Designing a nanobody against a jellyfish protein

A phenylalanine sits in a helix of Cnidarian restricted protein, from the jellyfish Clytia hemisphaerica, with an arginine just before it and a tyrosine and two leucines just after. That helix, its neighbors and the nearby loops make up our target site. The binder is a nanobody of 121 residues, whose variable loops are CDR1, CDR2 and CDR3.

Target sequence, possibly one domain of the protein: KSVELMTNTGVKVMTTTMAQAKVCKSAGQAVTYLMKRMYTLQRLANSTLSETSELGYEQLPEDETLAIQGFAICTLRNADGNLLTNAYLNHLMHSVCGQARFYLLNNKKWKVKLEEGRMR

Starting nanobody: EVQLVESGGGLVQAGGSLRLSCAASGRTDDISLTGWFRQAPGKERTFVARIWWNLSIPYYADSVKGRFTISRDNAKNTVYLQMNSLKPEDTAIYYCAAILFDRGGYDTKYWGQGTQVTVSS

Predicted structure:
């Protein structure tokens, strides 16, 4: 089953994915988890949030990235003590793409800590 | 601490082919990504092709897809750009780059000196 991540965005995730994102201990964990469930490792490693990229990365769909940010602001407010602004979340999402690049090239398993067990 | 040396540039007629080479030396164990970029006269350097060092998975700019092929020789720390069906618009200085990503999300970029490719009508 799928639900809209943010009302009126058309961006959908599995209900189990949304439920897990809501119980993450931090905005970082939640945003990272959402991105890993919405995009493959290879897709993230070749992506950026910026419209242009020196290295030829493709911009992630803006409607999807805005939906993730809206979800975090509306649902995860102050869960980890960080100020949840669009600027902070944009930086966080950029970092997820950078970490994807590191993991893709260094033969490390691409895992969110909350997923090491099977999803139930 | 990574050195890159390009070779294989030159003058060629439209429709022709060239093969560029980029030999990497120094601390090559940590190279994550290599690629080719080009700078046409009066323009900024733009992406042409890249290849993930350990996975040999290539990516191309739309303007060169189907005509250019990037590849890697694992044994020689060398990356190649095979350029077929060349057009005058491909005229540029071609630069090799090596990129190292760290766990913190930072990259370090090394550039070669460039090699001139000129495509005449």
């Amino acid at each position: 089953k799928s639900v809209e991540l943010m009302t009126n965005t058309g961006v959908k995730v599995m209900t189990t994915t949304m439920a897990q994102a809501k119980v993450c201990k931090s905005a970082g964990q939640a945003v990272t988890y959402l991105m890993k469930r919405m995009y493959t490792l290879q897709r993230l490693a070749n992506s950026t949030l910026s419209e242009t990229s020196e290295l030829g990365y493709e911009q992630l769909p803006e409607d999807e990235t805005l939906a993730i940010q809206g979800f975090a602001i509306c649902t995860l407010r102050n869960a980890d003590g960080n100020l949840l602004t669009n600027a902070y979340l944009n930086h966080l999402m950029h970092s997820v793409c950078g970490q994807a690049r590191f993991y893709l090239l260094n033969n490390k398993k691409w895992k969110v800590k909350l997923e090491e067990g099977r999803m139930r | 601490e990574v050195q890159l040396v390009e070779s294989g540039g030159g003058l060629v007629q439209a429709g022709g082919s060239l093969r560029l080479s980029c030999a990497a030396s120094g601390r090559t164990d940590d190279i994550s990504l290599t690629g080719w970029f080009r700078q046409a006269p009066g323009k900024e350097r733009t992406f042409v092709a890249r290849i993930w060092w350990n996975l040999s998975i290539p990516y191309y700019a739309d303007s060169v897809k189907g005509r250019f092929t990037i590849s890697r020789d694992n044994a020689k720390n060398t990356v190649y750009l095979q350029m077929n069906s060349l057009k005058p618009e491909d005229t540029a200085i071609y630069y090799c780059a090596a990129i190292l990503f760290d766990r913190g999300g930072y990259d370090t970029k090394y550039w070669g000196q460039g090699t001139q490719v000129t495509v005449s009508s």

All the structures and shifts in binding here come from computation, not measurement. Numbering runs sequentially along each chain instead of following an antibody scheme. Mutations are always in the nanobody, and each candidate is built on and compared with the working design, the best so far. At the outset, the nanobody has no reliably modelled position on the target.

What does I57G, in CDR2, do to binding? Prediction: it reduces it. Neither version settles on the target, so contacts offer no explanation. Glycine may loosen the loop, and the nanobody keeps Ile57.

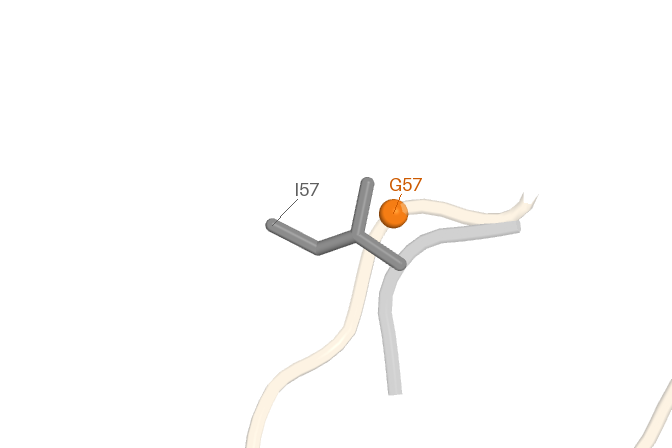
I57G with the old binder laid onto the new pose, in the close-up colors of gray for the old side chain, orange for the new and blue for target residues, none of which is near enough to draw here. Here and below, any dashes link polar atoms that lie close in one sampled model; some don't hold up in repeat predictions, and the text doesn't count them.

After K109R, in CDR3, how does the candidate compare with the working design? Prediction: it binds better. A credible complex emerges, with the new arginine forming a salt bridge to the target's Glu54 and resting against the target's Leu55. Lysine is also positive, so the advantage may lie in arginine's broad, flat tip, which suits both hydrogen bonding and packing. K109R is carried forward.

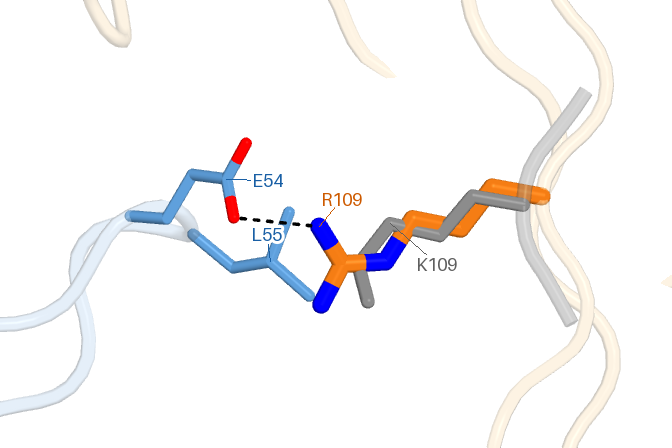
K109R beside the target's Glu54 and Leu55.

Is pairing F101Y with G104S, both in CDR3, bad news for binding? Prediction: no, it is good news. The nanobody's Phe101 already lies against the target's Arg101 and Phe102. Tyrosine keeps that packing, adds the target's Leu105 and hydrogen bonds to the target's Tyr57. The new serine grazes the target's Ser95 and Gln99, where glycine has no lasting contact, while the nanobody's Leu55 loses its hold on the target's Leu105. The tyrosine hydroxyl is an appealing explanation, but the two mutations cannot be separated. Both are kept.

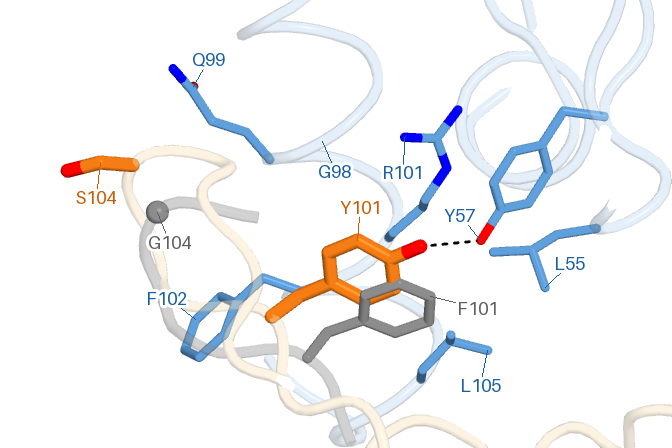
F101Y and G104S, with target residues including Tyr57, Gln99, Arg101, Phe102 and Leu105.

Should we expect weaker binding from T34I in CDR1 together with D102Y in CDR3? Prediction: yes, much weaker. Before the change, the nanobody's Thr34 makes no regular contact and its Asp102 only brushes the target's Gly98 and Phe102. Afterward, the complex has no dependable arrangement. Such light contacts do not explain so large a loss, and the pair is dropped.

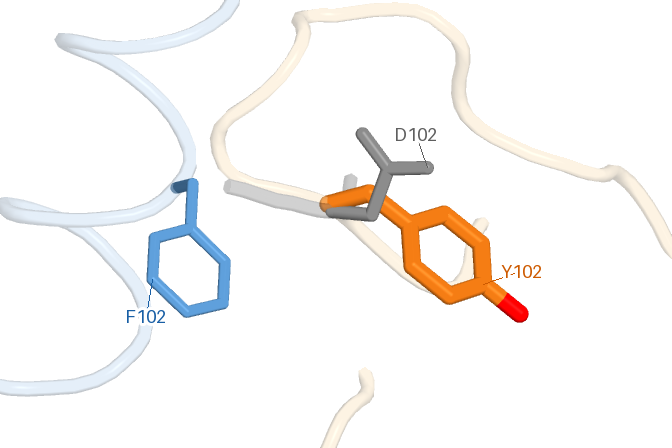
D102Y near the target's Phe102, with the variant laid onto the earlier design's pose.

What is the outcome for binding of D29E in CDR1 plus Y101R in CDR3? Prediction: a large reduction. The nanobody's Asp29 has no lasting contact, but its Tyr101 packs on the target's helix and bonds to the target's Tyr57. The candidate has no trustworthy placement at all. Losing the ring and putting a positive charge near the target's Arg101 is a plausible cause, though D29E may contribute. Neither is kept.

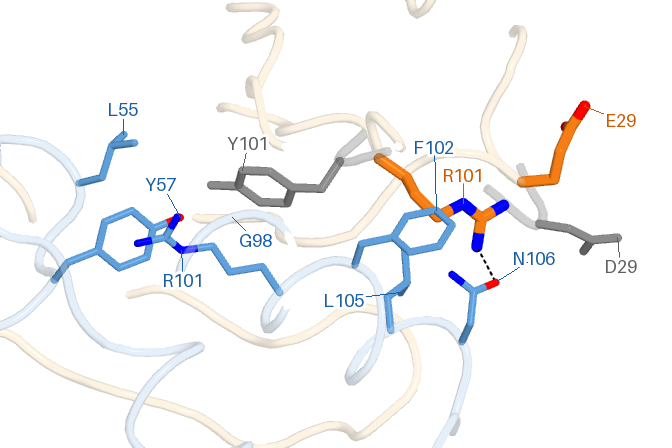
Y101R and D29E, with target residues including Tyr57, Arg101, Phe102 and Leu105.

With W52A in CDR2 and R103P in CDR3, how does binding compare? Prediction: it is far worse than in the working design. The nanobody's Trp52 lies across the target's Asn46, Leu104 and Leu105, and its Arg103 leans on the target's Phe102. With both long side chains gone, the model finds no convincing fit. Either change could be responsible, and both are set aside.

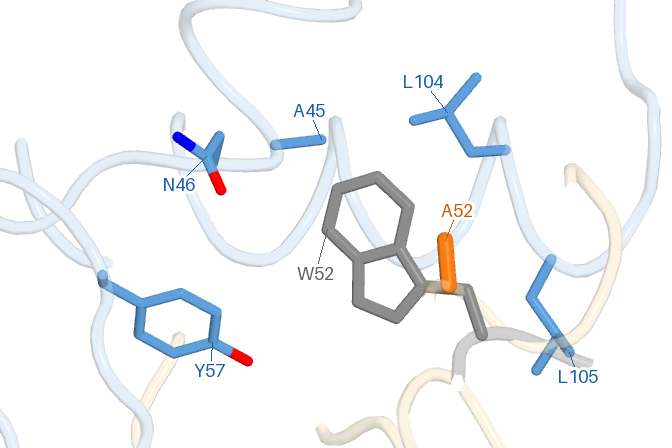
W52A among the target's Ala45, Asn46, Tyr57, Leu104 and Leu105.

Is R103P on its own bad news for binding? Prediction: yes, very bad. The arginine's packing on the target's Phe102 gives way to an uncertain complex. Proline restricts the backbone and lacks an amide hydrogen, which CDR3 may not accommodate in its present sequence. This mutation is enough to cause a large loss, so the previous candidate says little about W52A. The nanobody keeps Arg103.

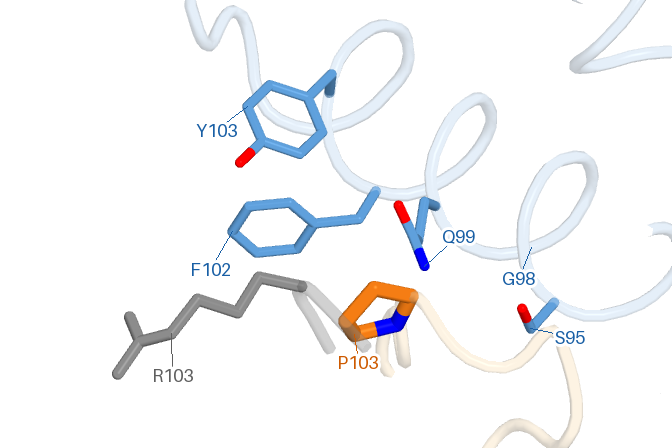
R103P laid onto the earlier design's pose, near the target's Ser95, Gly98, Gln99, Phe102 and Tyr103.

Would we anticipate poorer binding from S56G, in CDR2? Prediction: yes, it is weaker. Neither serine nor glycine stays in touch with the target, so the contacts give no reason. Extra flexibility in a loop that carries the nanobody's Trp52 is one possibility. The serine stays.

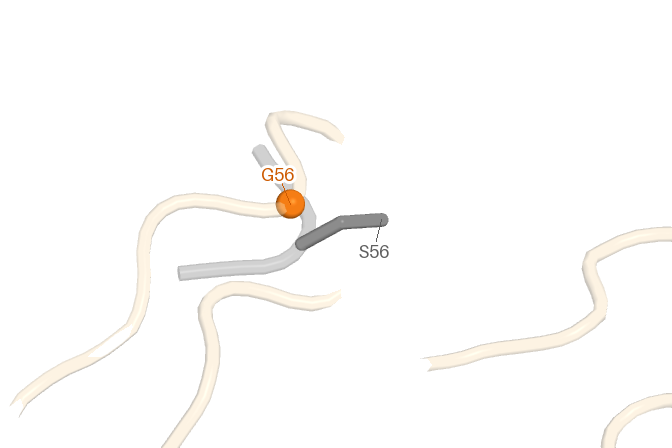
S56G, with no target residue near enough to draw.

How do W52N and L55V, both in CDR2, affect binding? Prediction: they reduce it. Asparagine retains only the target's Leu105 from the tryptophan's footprint, and valine gives up the packing of the nanobody's Leu55 on the target's Leu104. The nanobody's Arg50 gains contact with the target's Leu55, apparently without making up the difference. Trimming both side chains may leave too much greasy surface uncovered, but we cannot apportion the loss. The working design stands.

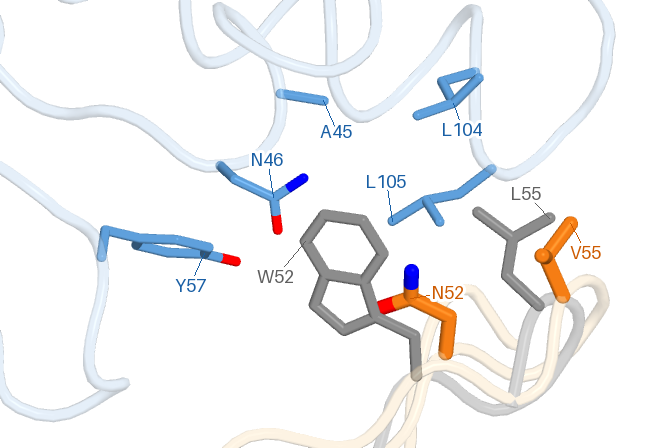
W52N and L55V, with the target's Ala45, Asn46, Tyr57, Leu104 and Leu105.

Following D102G, in CDR3, how does the nanobody compare with the working design? Prediction: it binds far worse. The aspartate only skims the target's Gly98 and Phe102, yet with glycine no reliable complex remains. Lost contact hardly accounts for that. More likely, glycine makes the backbone too mobile between the nanobody's Tyr101 and Arg103, which both pack on the target. It is discarded.

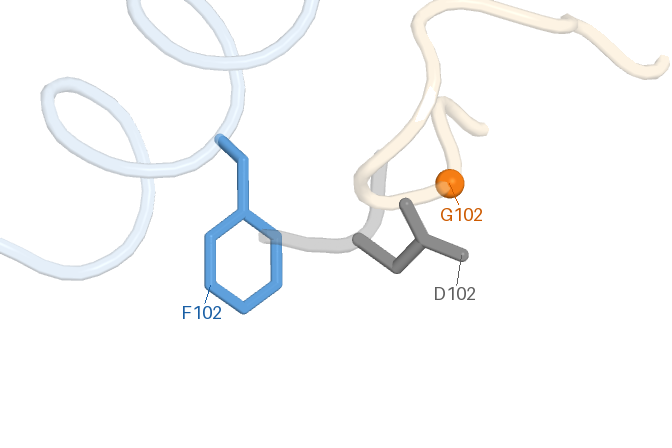
D102G next to the target's Phe102.

Does W52T, in CDR2, spell trouble for binding? Prediction: no, it neither helps nor hurts. Threonine keeps the target's Leu105 but loses its Asn46 and Leu104, and the nanobody's Leu55 also lets go of that Leu104. Meanwhile, the nanobody's Leu33 reaches the target's Leu105, its Tyr59 hydrogen bonds to the backbone of the target's Gly56, and its Arg103 packs on the target's Tyr103. These gains may offset the losses, so a large ring is not essential here. With no net benefit, Trp52 remains in the nanobody.

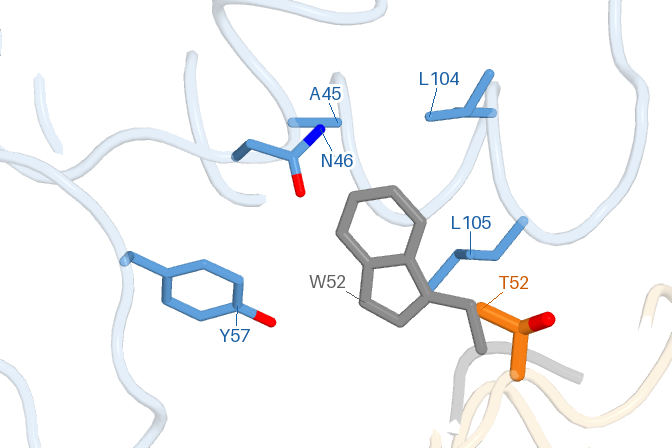
W52T among the target's Ala45, Asn46, Tyr57, Leu104 and Leu105.

Should L100I with D102Y, both in CDR3, be expected to bind less well? Prediction: no, it should bind better. Position 100 stays off the target, and the tyrosine brushes the target's Gly98 and Phe102 just as aspartate does. The gains come elsewhere: the nanobody's Leu55 regains the target's Leu105, its Arg103 packs on the target's Tyr103, and the backbone of its Ser104 hydrogen bonds to the target's Ser95. This suggests a subtly reshaped loop. D102Y fares badly alongside T34I, so its surroundings seem to matter, and neither mutation earns sole credit. Both join the working design.

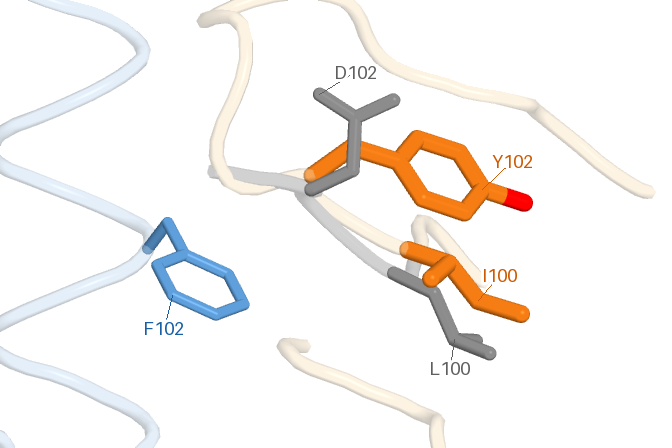
D102Y and L100I, with the target's Phe102.

What happens to binding with R109Y, in CDR3? Prediction: it falls. By now the arginine has only glancing contact with the target's Glu54 and Leu55, as does the tyrosine, so the contacts leave the loss unexplained. A positive charge near the glutamate may help even without a steady salt bridge, although the original lysine suggests that charge is not everything. The arginine is retained.

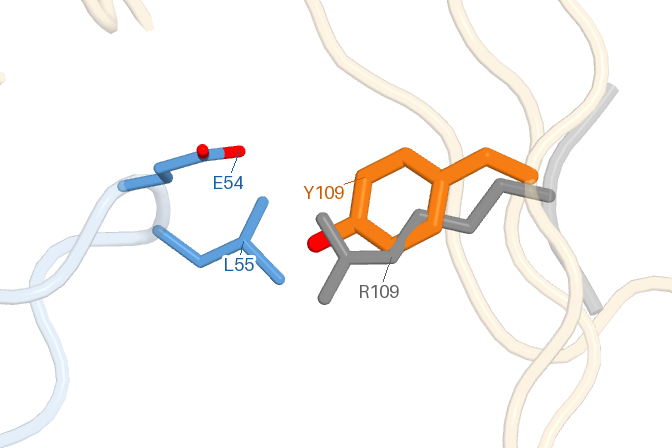
R109Y beside the target's Glu54 and Leu55.

How does the candidate carrying S32N, in CDR1, measure up? Prediction: it binds better than the working design. Serine scarcely reaches the target's Leu105, whereas asparagine packs against it and hydrogen bonds to the target's Asn106. The slightly longer side chain seems to close a gap, bringing its amide to a polar partner at the end of the helix. S32N is carried forward.

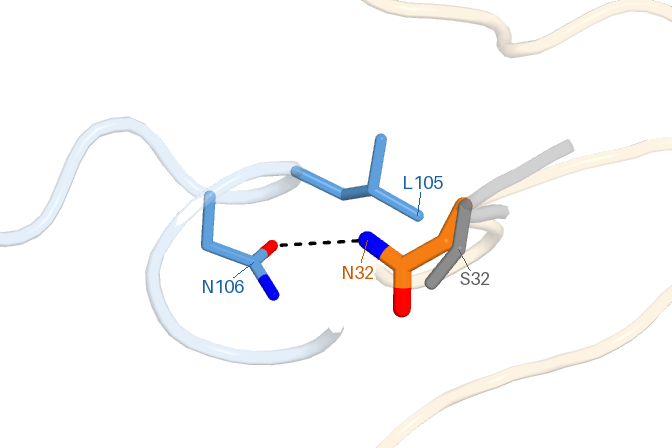
S32N with the target's Leu105 and Asn106.

Is R103P combined with D107E, both in CDR3, bad news for binding? Prediction: neither bad nor good. Proline still packs on the target's Phe102 but gives up the arginine's packing and hydrogen bond with the target's Tyr103. Neither acidic residue at position 107 holds a contact. The contrast with R103P alone is striking: the mutations adopted since then, or D107E itself, may let the loop tolerate proline. The pair is not adopted.

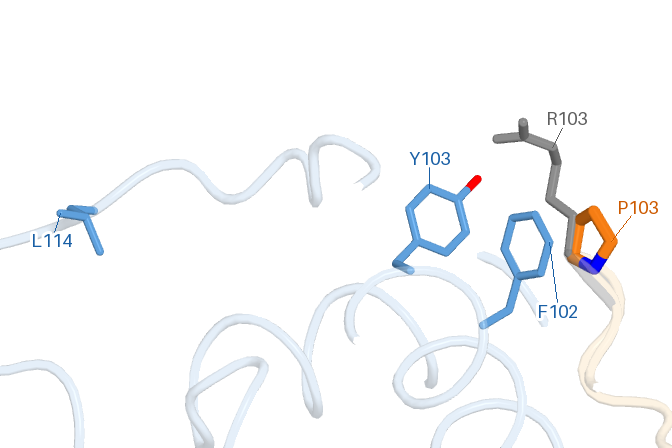
R103P with the target's Phe102, Tyr103 and Leu114.

Would we expect L33N in CDR1 plus Y101M in CDR3 to weaken binding? Prediction: yes, greatly. The nanobody's Leu33 lightly touches the target's Leu55 and Tyr57, while its Tyr101 holds the target's Tyr57, Arg101, Phe102 and Leu105. The candidate has no secure placement. Methionine offers neither ring nor hydroxyl, a likely problem, but the polar asparagine could share the blame. Both are dropped.

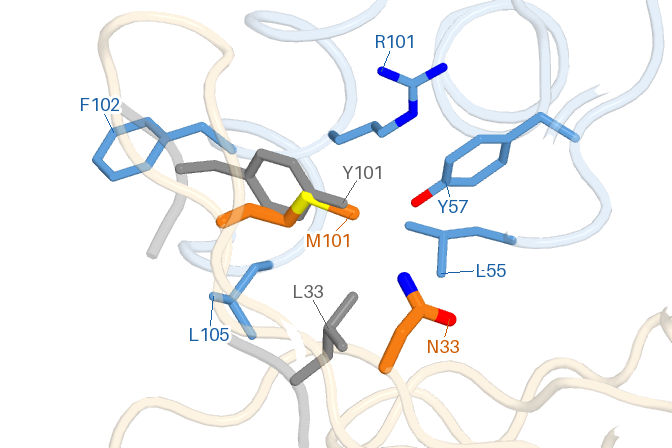
Y101M and L33N, with the target's Leu55, Tyr57, Arg101, Phe102 and Leu105.

What does I57T, in CDR2, mean for binding? Prediction: no meaningful shift. Neither residue makes sustained contact with the target. Threonine branches close to the backbone as isoleucine does, which may preserve the loop better than glycine, though that earlier test involves a different design. The isoleucine stays.

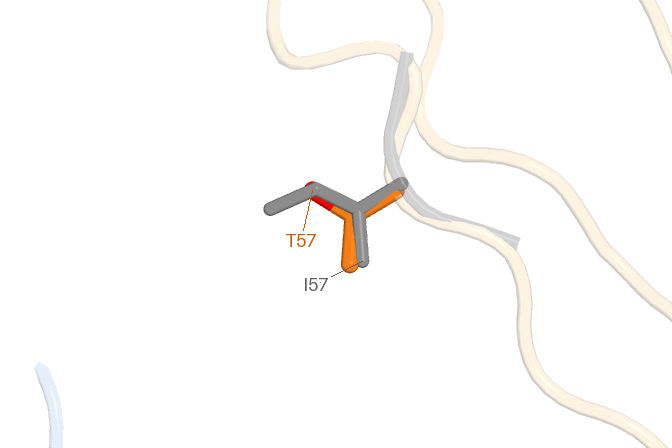
I57T, with no target residue near enough to draw.

After T34I alone, in CDR1, how does binding compare with the working design? Prediction: it is comparable. The position stays clear of the target with either side chain. This design already carries D102Y, so the two can coexist, and their earlier poor showing probably depends on the rest of the sequence. T34I is left out.

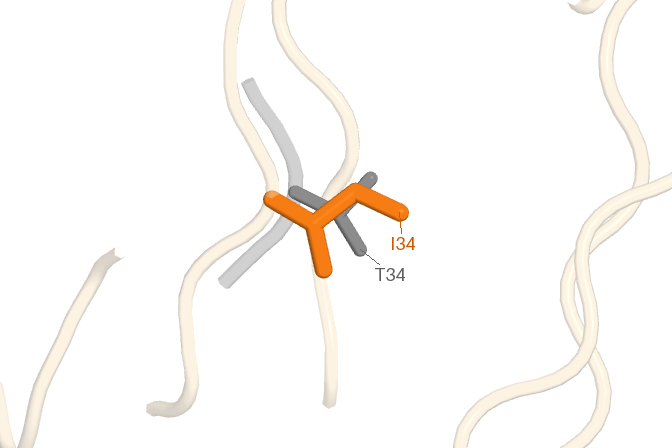
T34I, with no target residue near enough to draw.

The best design overall carries S32N, L100I, F101Y, D102Y, G104S and K109R. It is predicted to bind far better than the starting nanobody, with a confidently modelled interface.

Final nanobody: EVQLVESGGGLVQAGGSLRLSCAASGRTDDINLTGWFRQAPGKERTFVARIWWNLSIPYYADSVKGRFTISRDNAKNTVYLQMNSLKPEDTAIYYCAAIIYYRSGYDTRYWGQGTQVTVSS

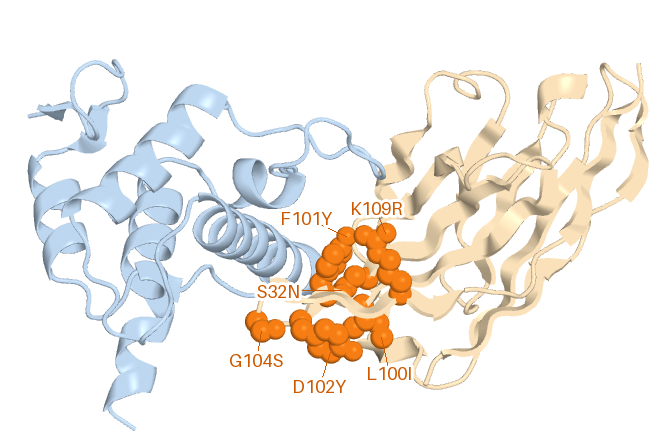
The whole final complex, with the target in pale blue, the nanobody in pale orange and side chains that differ from the start as orange spheres.

So what does this target want? The predictions favor an aromatic residue at nanobody position 101, with tyrosine covering the target's Arg101, Phe102 and Leu105 while bonding to its Tyr57. Along the same helix, the nanobody's Arg103 engages the target's Phe102 and Tyr103, and its Ser104 uses backbone hydrogen bonds to hold the target's Ser95 and Gln99.

At the end of that helix, the models favor asparagine at nanobody position 32, the clearest single-mutation gain in a settled complex. The nanobody's Asn54 bonds to the backbone of the target's Leu105, and its Trp52 covers the target's Asn46, Leu104 and Leu105, though threonine does about as well. On the target's loop from Glu54 to Gly56, the nanobody's framework Phe47 and CDR2 residues Arg50 and Tyr59 supply packing, with Arg50 also bonding to the backbone. Those three, like Asn54, are untested. Arginine is preferred at nanobody position 109, even though its salt bridge does not persist.

The predictions argue against glycine at nanobody positions 56, 57 and 102, and against shrinking 52 and 55 together. Replacing the ring at 101 looks risky, though it is only tried alongside other mutations, and proline at 103 is at best neutral. Above all, they favor judging each mutation in its current surroundings, because the same substitution can fare very differently as the sequence around it changes.